The target is a bacterial methylated-DNA--[protein]-cysteine S-methyltransferase, with this sequence: MKNLSFYEKVFSMVKKIPKGKVTSYGRVASLLGHPRAARAVGYALSSLKKENETQIPWQRVINSKGKISFKGDTFRANLQRKLLEKEGIVFNHDGQIDFKRFGWP

The starting design is a 79-residue minibinder: DDVLDEIFELFEELEERLDDDDEEAHKLMAEFFHALSRIEEESSEESKKKLVKAAKKLLKFFSEEQMEAFMRLFERLLA

Computed backbone of the complex, before any changes:
């Protein structure tokens, strides 16, 4: 029985997302039993250091509209798109990912 | 526990009053949750000081009612 911090719980849940699948910040929060914590899930994933970014598939979490969240960080948004496309994710011309095709769980 | 969920609720309410592009507010909220995570992992005098410092920076964004609610929750958090 582990007493994990909220951030550690977020990382553990995100590790479960399969390659080629995506979920939303709100879905992660709900799966953790904290449905009001979608923003805090975003903060947890944004806190990842360089050495942890290859171990935690943070790119597989997007907003509920099926889009990459852009908050003035053009580099991270572009990186996220490239990583998802490498996994086989397809964006439509509006920048949306089809949750019916790519959603997890 | 109940304190954490109440904090998430309060910050969601605060966020409804902020612009999405208010970078200072979102940066300071992120600092608070980073410090909170540190407390959950390693409760020390140093980590408590960082949490208090982060909390103080947020007070200017709260209404008087929100500030009172936050201070009561914060006391429970550090108890």
């Amino acid at each position: 029985m582990k007493n994990l911090s909220f951030y550690e719980k977020v990382f553990s849940m995100v590790k479960k997302i399969p390659k080629g699948k995506v979920t939303s910040y709100g879905r992660v929060a709900s799966l953790l039993g904290h449905p009001r914590a979608a923003r805090a899930v975003g903060y947890a994933l944004s806190s990842l250091k360089k050495e942890n970014e290859t171990q935690i598939p943070w790119q597989r979490v997007i907003n509920s509209k099926g889009k990459i969240s852009f908050k003035g960080d053009t580099f991270r948004a572009n990186l996220q798109r490239k990583l998802l496309e490498k996994e086989g994710i397809v964006f439509n011309h509006d920048g949306q990912i089809d949750f019916k095709r790519f959603g997890w769980p | 526990d109940d304190v954490l969920d109440e904090i998430f609720e309060l910050f969601e309410e605060l966020e409804e009053r902020l612009d999405d592009d208010d970078e200072e507010a979102h940066k300071l909220m992120a600092e608070f949750f980073h410090a909170l995570s540190r407390i959950e992992e390693e409760s020390s005098e140093e980590s408590k000081k960082k949490l208090v410092k982060a909390a103080k920076k947020l007070l200017k964004f709260f209404s008087e009612e929100q500030m009172e609610a936050f201070m009561r929750l914060f006391e429970r958090l550090l108890a």

The target site combines a helical face (Phe6, Tyr7, Glu8, Arg39, Ala40, Tyr43, Ser46, Ser47) with loop residues (Ser5, His34, Arg36, Ala37, Lys71). The binder's first helix runs past the target's His34 and the two arginines, while its second lies across Tyr43 and Tyr7. Both chains have a His34, so I specify which is meant.

All structures and binding effects here are computed, and none is measured. Each step makes substitutions in the incumbent, the best design so far, and is judged against it.

## Step 1: Glu12→Asp + Ser37→His

The binder's Glu12, in helix 1, lies against target Arg36 and forms a salt bridge with it, while Ser37, in helix 2, rests on target Tyr7. The pair is computed to be strongly unfavorable. Asp12 keeps the salt bridge but not the packing, and His37 still meets Tyr7. Hydrogen bonds to target Ser5, Phe6 and Tyr43 disappear, suggesting that helix 2 sits less well, though either substitution could be responsible.

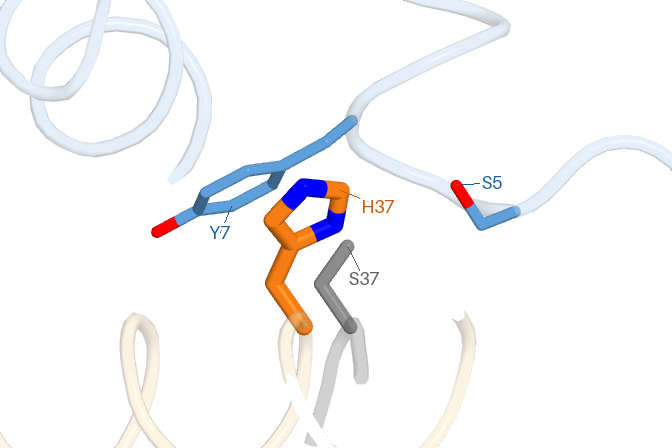
Ser37→His beside target Ser5 and Tyr7, with the old side chain gray, the new one orange and target residues blue. Dashes in these pictures mark polar contacts in a single prediction; the text follows the consensus of the predictions, so the two can differ.

## Step 2: Ser37→Thr

The same serine against target Tyr7 now changes alone. This substitution is computed to be unfavorable. Thr37 retains the contact, but the binder's His26 and His34 both lose interactions with target Tyr43. Perhaps a branched side chain fits poorly here and nudges the helix.

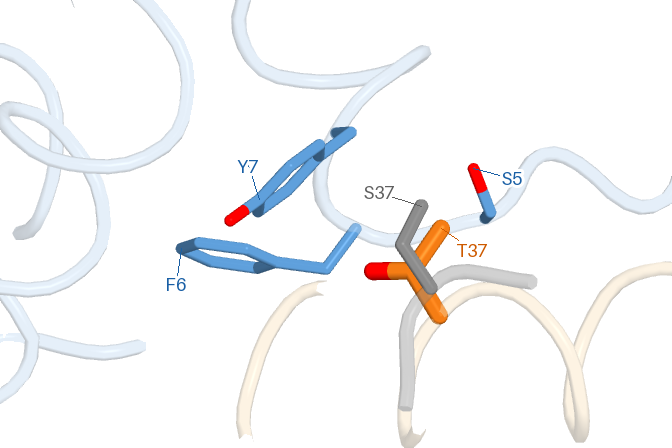
Ser37→Thr near target Ser5, Phe6 and Tyr7.

## Step 3: Leu4→Ile + Ala30→Ser

Leu4, in helix 1, only grazes the target's Phe6 and His34, and Ala30, in helix 2, sits against target Tyr43. Together the substitutions are computed to be unfavorable. Ile4 has no persistent partner, while Ser30 stays on Tyr43. Binder Ser37 gains a hydrogen bond to target Ser5, but binder Phe33 loses Tyr7 and binder His34 loses Tyr43. That reduced aromatic packing may be the cost.

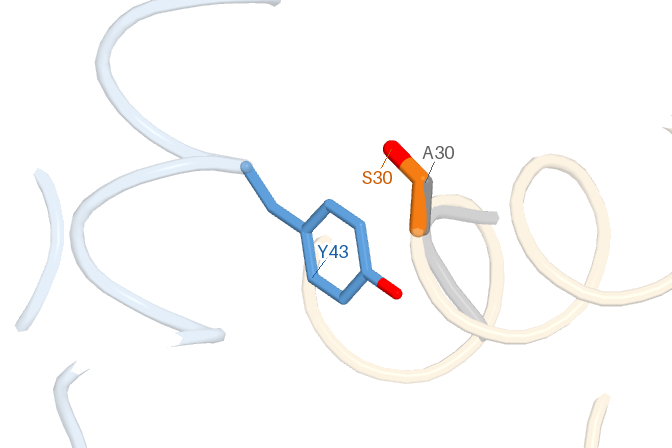
Ala30→Ser next to target Tyr43.

## Step 4: Glu12→Ile + Glu15→Gln

These helix 1 glutamates form salt bridges with target Arg36 and Arg39, respectively. Replacing both is computed to be highly unfavorable, and the variant cannot be placed reliably on the target. Removing negative charge opposite the arginines is a plausible cause, but the pair does not show which glutamate matters more.

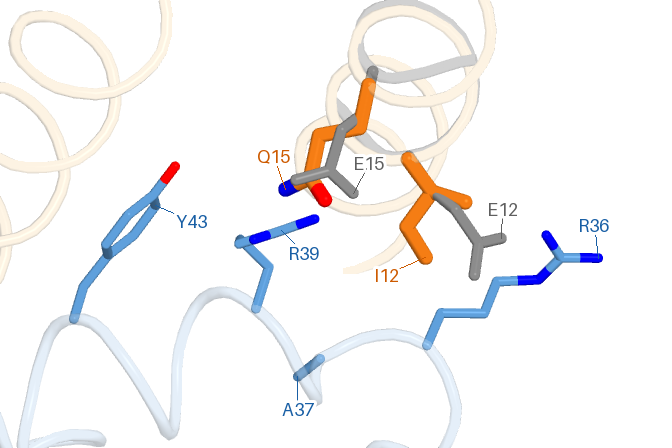
Glu12→Ile and Glu15→Gln, laid onto the earlier pose, with target Arg36, Ala37, Arg39 and Tyr43.

## Step 5: Asp20→Pro

Asp20 lies in the loop between the binder's first two helices, at the edge of contact with target Arg39 and Lys71. The computed effect is essentially neutral, and the incumbent stays. Pro20 makes no lasting target contact, while binder Ser37 picks up a hydrogen bond to target Ser5. This loop position seems to contribute little.

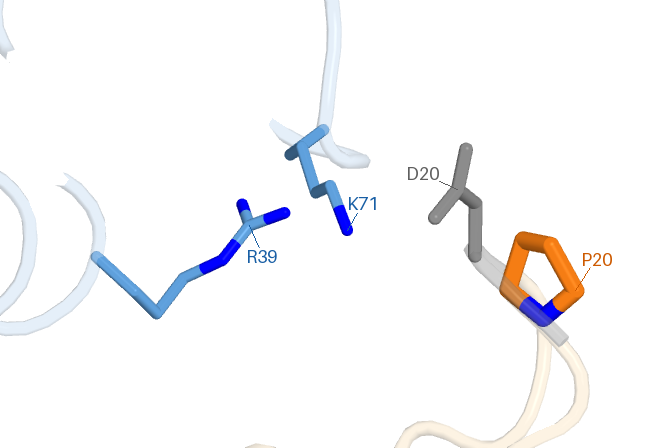
Asp20→Pro with target Arg39 and Lys71.

## Step 6: His34→Leu

The binder's His34, in helix 2, hydrogen-bonds to target Tyr7 and nestles among Tyr7, Tyr43 and Ser47. Leucine here is computed to be strongly unfavorable, leaving no dependable model of the complex. Its side chain offers packing but cannot hydrogen-bond, so I infer that this spot needs a polar group.

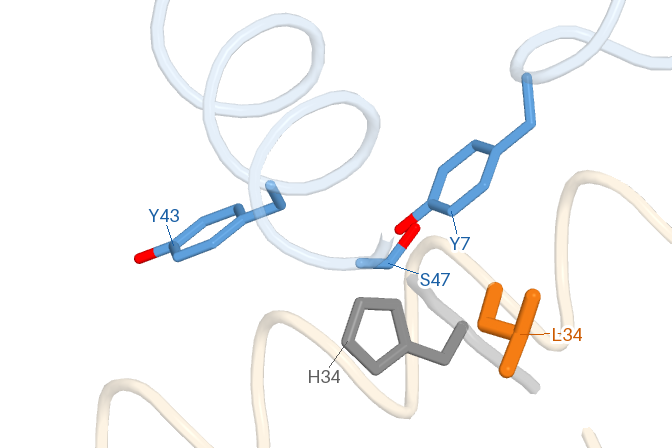
Binder His34→Leu among target Tyr7, Tyr43 and Ser47.

## Step 7: Phe33→Ile + Glu40→Pro

In helix 2, Phe33 spans target Tyr7, Ala40 and Tyr43, while Glu40 touches target Ser5 and hydrogen-bonds to the backbone of Phe6. The combination is computed to be very unfavorable, and its binding mode is uncertain. Either change could suffice: isoleucine lacks the broad ring, and proline both removes the carboxylate and tends to disrupt a helix.

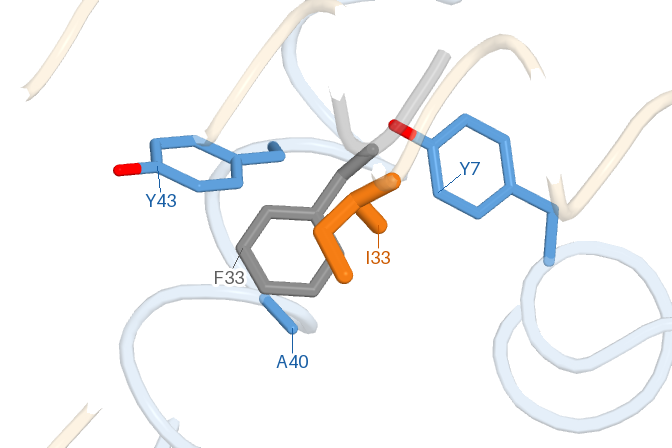
Phe33→Ile facing target Tyr7, Ala40 and Tyr43.

## Step 8: Phe8→Lys + Met29→Tyr

Phe8, in helix 1, fills a hollow lined by the target's Phe6, His34, Arg36, Ala37 and Ala40, and Met29, in helix 2, leans on target Tyr43. Changing both is computed to be markedly unfavorable, with no trustworthy placement. Lysine would bring positive charge into a partly nonpolar site beside an arginine, although the bulkier Tyr29 may also contribute.

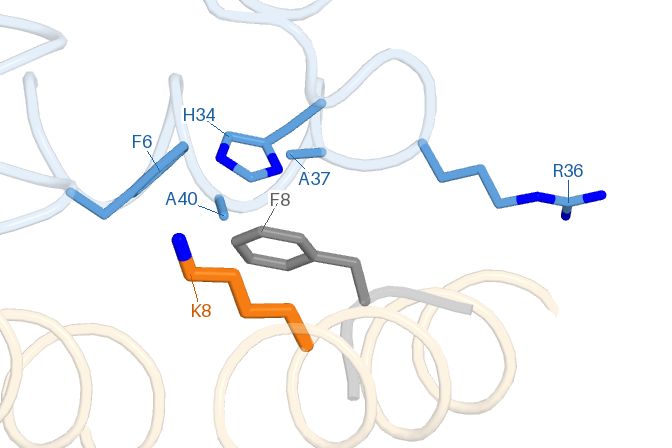
Phe8→Lys, laid onto the earlier pose, with target Phe6, His34, Arg36, Ala37 and Ala40.

## Step 9: Phe8→Val

Here only the ring in that hollow is replaced. The result is computed to be strongly unfavorable. The binder adopts a different pose, in which Val8 touches target Arg39 instead. Hydrophobicity alone appears insufficient, and the size and shape of phenylalanine probably anchor helix 1.

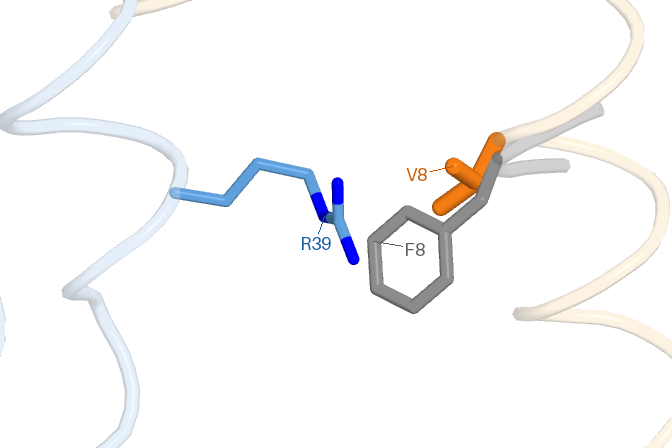
Phe8→Val near target Arg39, with the old binder laid onto the new pose.

## Step 10: Met29→Ala + Glu41→Pro

Met29 contacts target Tyr43, while Glu41, late in helix 2, hydrogen-bonds to target Ser5 and lies close to the like-charged Glu8. This pair is computed to be highly unfavorable, and no reliable pose emerges. Any relief of repulsion is presumably outweighed by lost packing, the lost hydrogen bond or proline's effect on the helix.

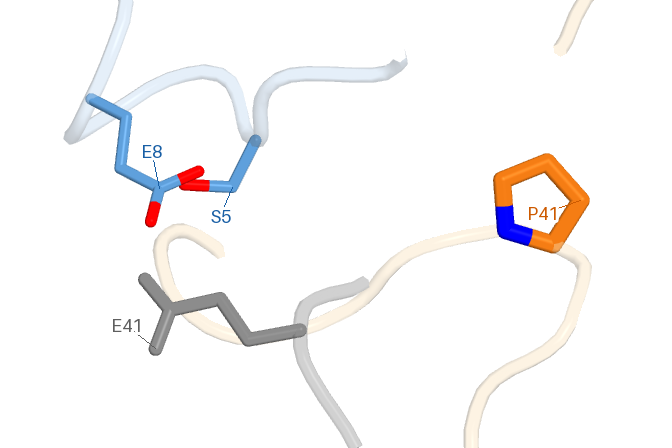
Glu41→Pro, laid onto the earlier pose, beside target Ser5 and Glu8.

## Step 11: Glu9→Trp + Glu40→Asp

Glu9, in helix 1, rests against target Arg36, and Glu40 reaches target Ser5 and the Phe6 backbone. The two substitutions are computed to be strongly unfavorable. Trp9 still contacts Arg36 and Asp40 still touches Ser5, but the bond to Phe6 is gone. Binder Glu41 also lets go of Ser5, and binder His26 loses its bond to Tyr43. Aspartate may be too short, though tryptophan's share cannot be separated.

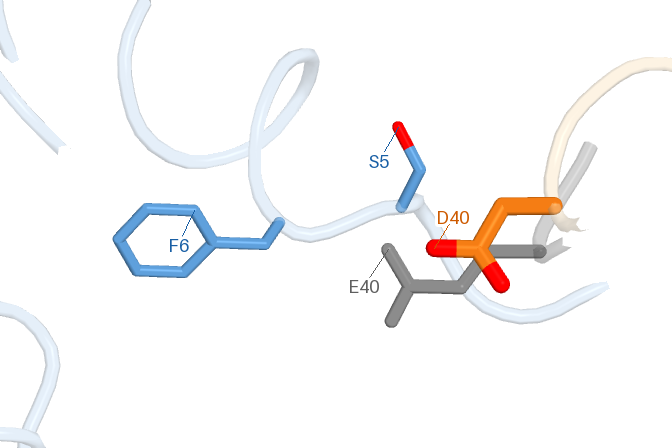
Glu40→Asp beside target Ser5 and Phe6.

## Step 12: Phe8→Met + Glu9→Met

These neighbors both contact target Arg36, with Phe8 also occupying the hollow beside it. The double methionine variant is computed to be very unfavorable, and its position on the target is unresolved. A flexible chain may be a poor stand-in for the ring, consistent with the other Phe8 variants, but an acid near Arg36 is lost too.

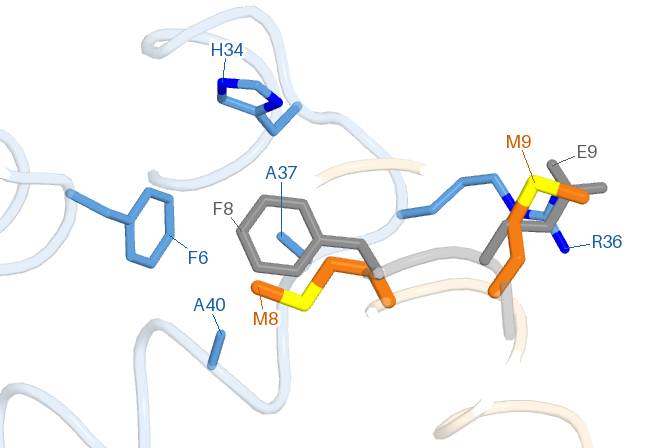
Phe8→Met and Glu9→Met with target Phe6, His34, Arg36, Ala37 and Ala40.

## Step 13: Asp20→Glu + His26→Phe

Asp20 skims target Arg39 and Lys71, and His26, early in helix 2, hydrogen-bonds to target Tyr43. Their replacement is computed to be unfavorable. Glu20 finds no stable partner, and Phe26 lies against Arg39 without the Tyr43 bond. Binder Leu4 gains contact with target Phe6. Since position 20 tolerated proline, I suspect the loss of polarity at 26.

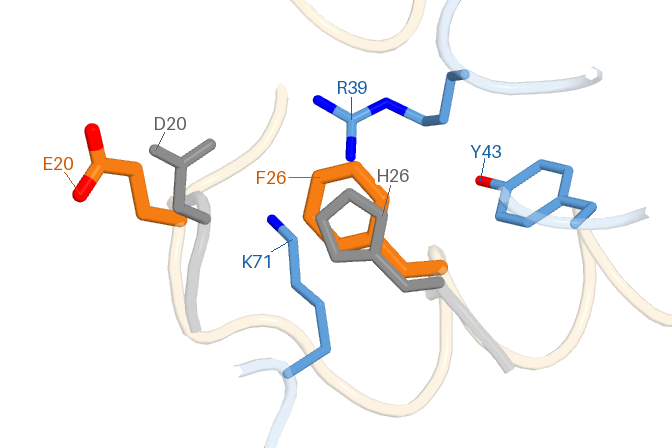
His26→Phe and Asp20→Glu near target Arg39, Tyr43 and Lys71.

## Step 14: Asp5→Val

Asp5, near the start of helix 1, hydrogen-bonds to the target's His34. This single substitution is computed to be strongly unfavorable, and the complex can no longer be modelled with confidence. Valine cannot make that bond and is a poor helix former, so this end of the binder may lose its hold.

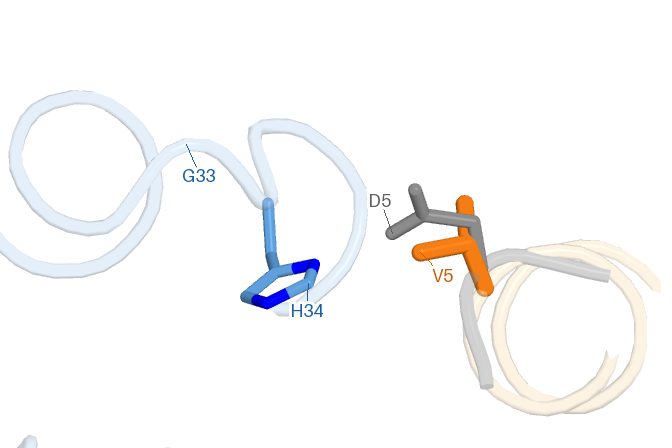
Asp5→Val, laid onto the earlier pose, beside target Gly33 and His34.

## Step 15: Glu12→His

Glu12, the salt-bridge partner of target Arg36, now changes by itself. The substitution is computed to make little difference, so the incumbent is retained. His12 lies along Arg36 and hydrogen-bonds to it. A negative charge thus seems dispensable here, provided the side chain keeps both packing and a polar contact.

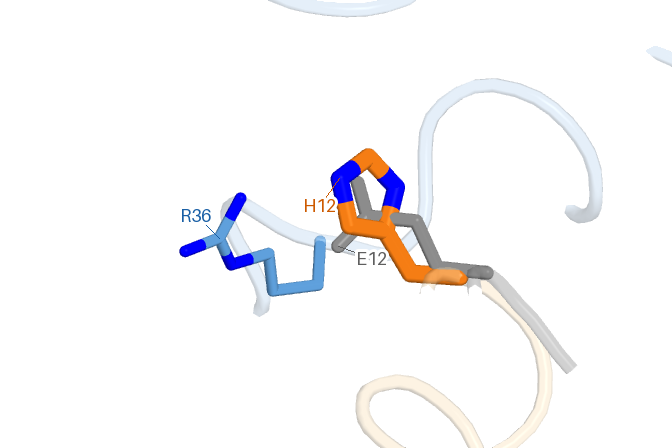
Glu12→His against target Arg36.

## Step 16: His26→Asp

His26 hydrogen-bonds to target Tyr43, near the basic side chains of Arg39 and Lys71. Aspartate is computed to be favorable, and this variant becomes the incumbent. Asp26 keeps a hydrogen bond to Tyr43, settles against it and forms salt bridges with Arg39 and Lys71. Binder Met29 now reaches Arg39 as well. The carboxylate likely complements this positive patch in a way that histidine and phenylalanine cannot.

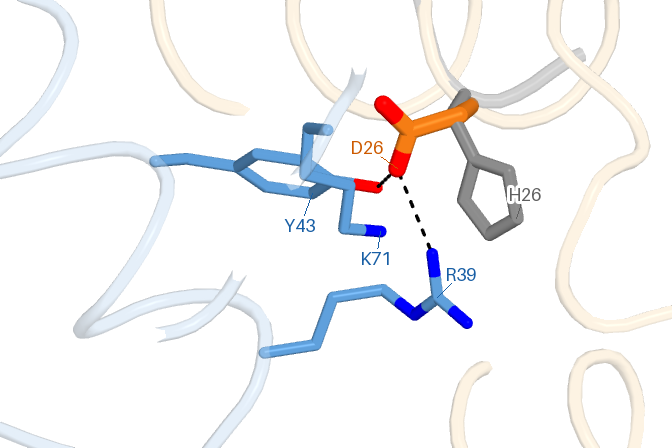
His26→Asp among target Arg39, Tyr43 and Lys71.

## Step 17: Ala30→Lys + His34→Asp

In the incumbent carrying Asp26, Ala30 touches target Tyr43, and the binder's His34 rests on target Tyr7 and makes a backbone hydrogen bond with it. The pair is computed to be favorable and is carried forward. Lys30 extends along Tyr43 to Ser46. Asp34 gives up the packing on Tyr7 but keeps the backbone bond and adds further hydrogen bonding to it. This fits the polar preference suggested by leucine, although neither substitution can be credited alone.

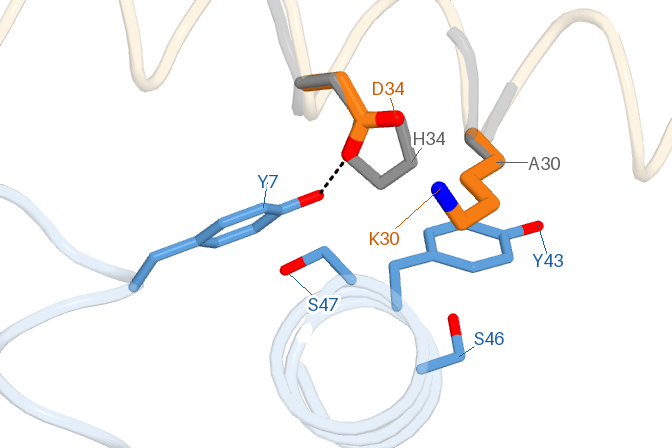
Ala30→Lys and binder His34→Asp with target Tyr7, Tyr43, Ser46 and Ser47.

## What this target wants

The best design carries His26→Asp + Ala30→Lys + His34→Asp: DDVLDEIFELFEELEERLDDDDEEADKLMKEFFDALSRIEEESSEESKKKLVKAAKKLLKFFSEEQMEAFMRLFERLLA

It is predicted to bind better than the starting design, with a confidently modelled interface.

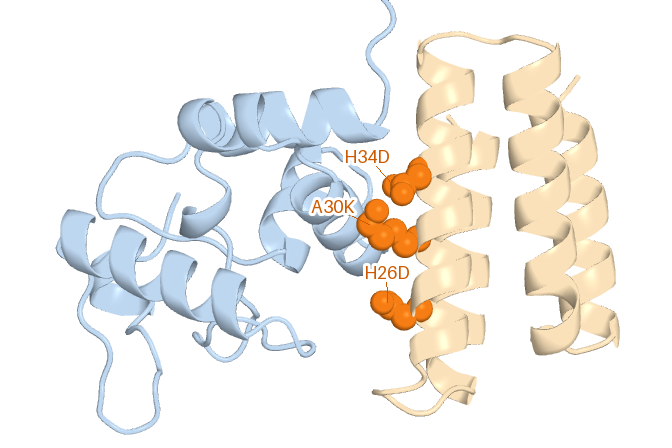
The final complex, with the target pale blue, the binder pale orange and the side chains that differ from the start as orange spheres.

On binder helix 1, the predictions favor phenylalanine at 8, filling the hollow by target Phe6 and Ala40, and aspartate at 5, bonding to the target's His34. Position 12 accepts glutamate or histidine against Arg36. Glu9 and Glu15 are sensible to keep opposite the arginines, though neither was changed alone.

On helix 2, the clearest predicted gain comes from an acid at 26, where target Arg39, Lys71 and Tyr43 converge. Lysine at 30 and aspartate at 34 are favored together, the first lying along Tyr43 and the second bonding to Tyr7. Serine is preferred at 37. Met29 and Phe33 cover the tyrosine face, and Glu40 and Glu41 hold the Ser5 end, but the evidence for these comes only from paired substitutions.

The predictions argue against replacing the ring at 8, putting nonpolar side chains at 5 or 34 and probably 26, or enlarging 37. Proline is tolerated at loop position 20 but is best avoided in helix 2.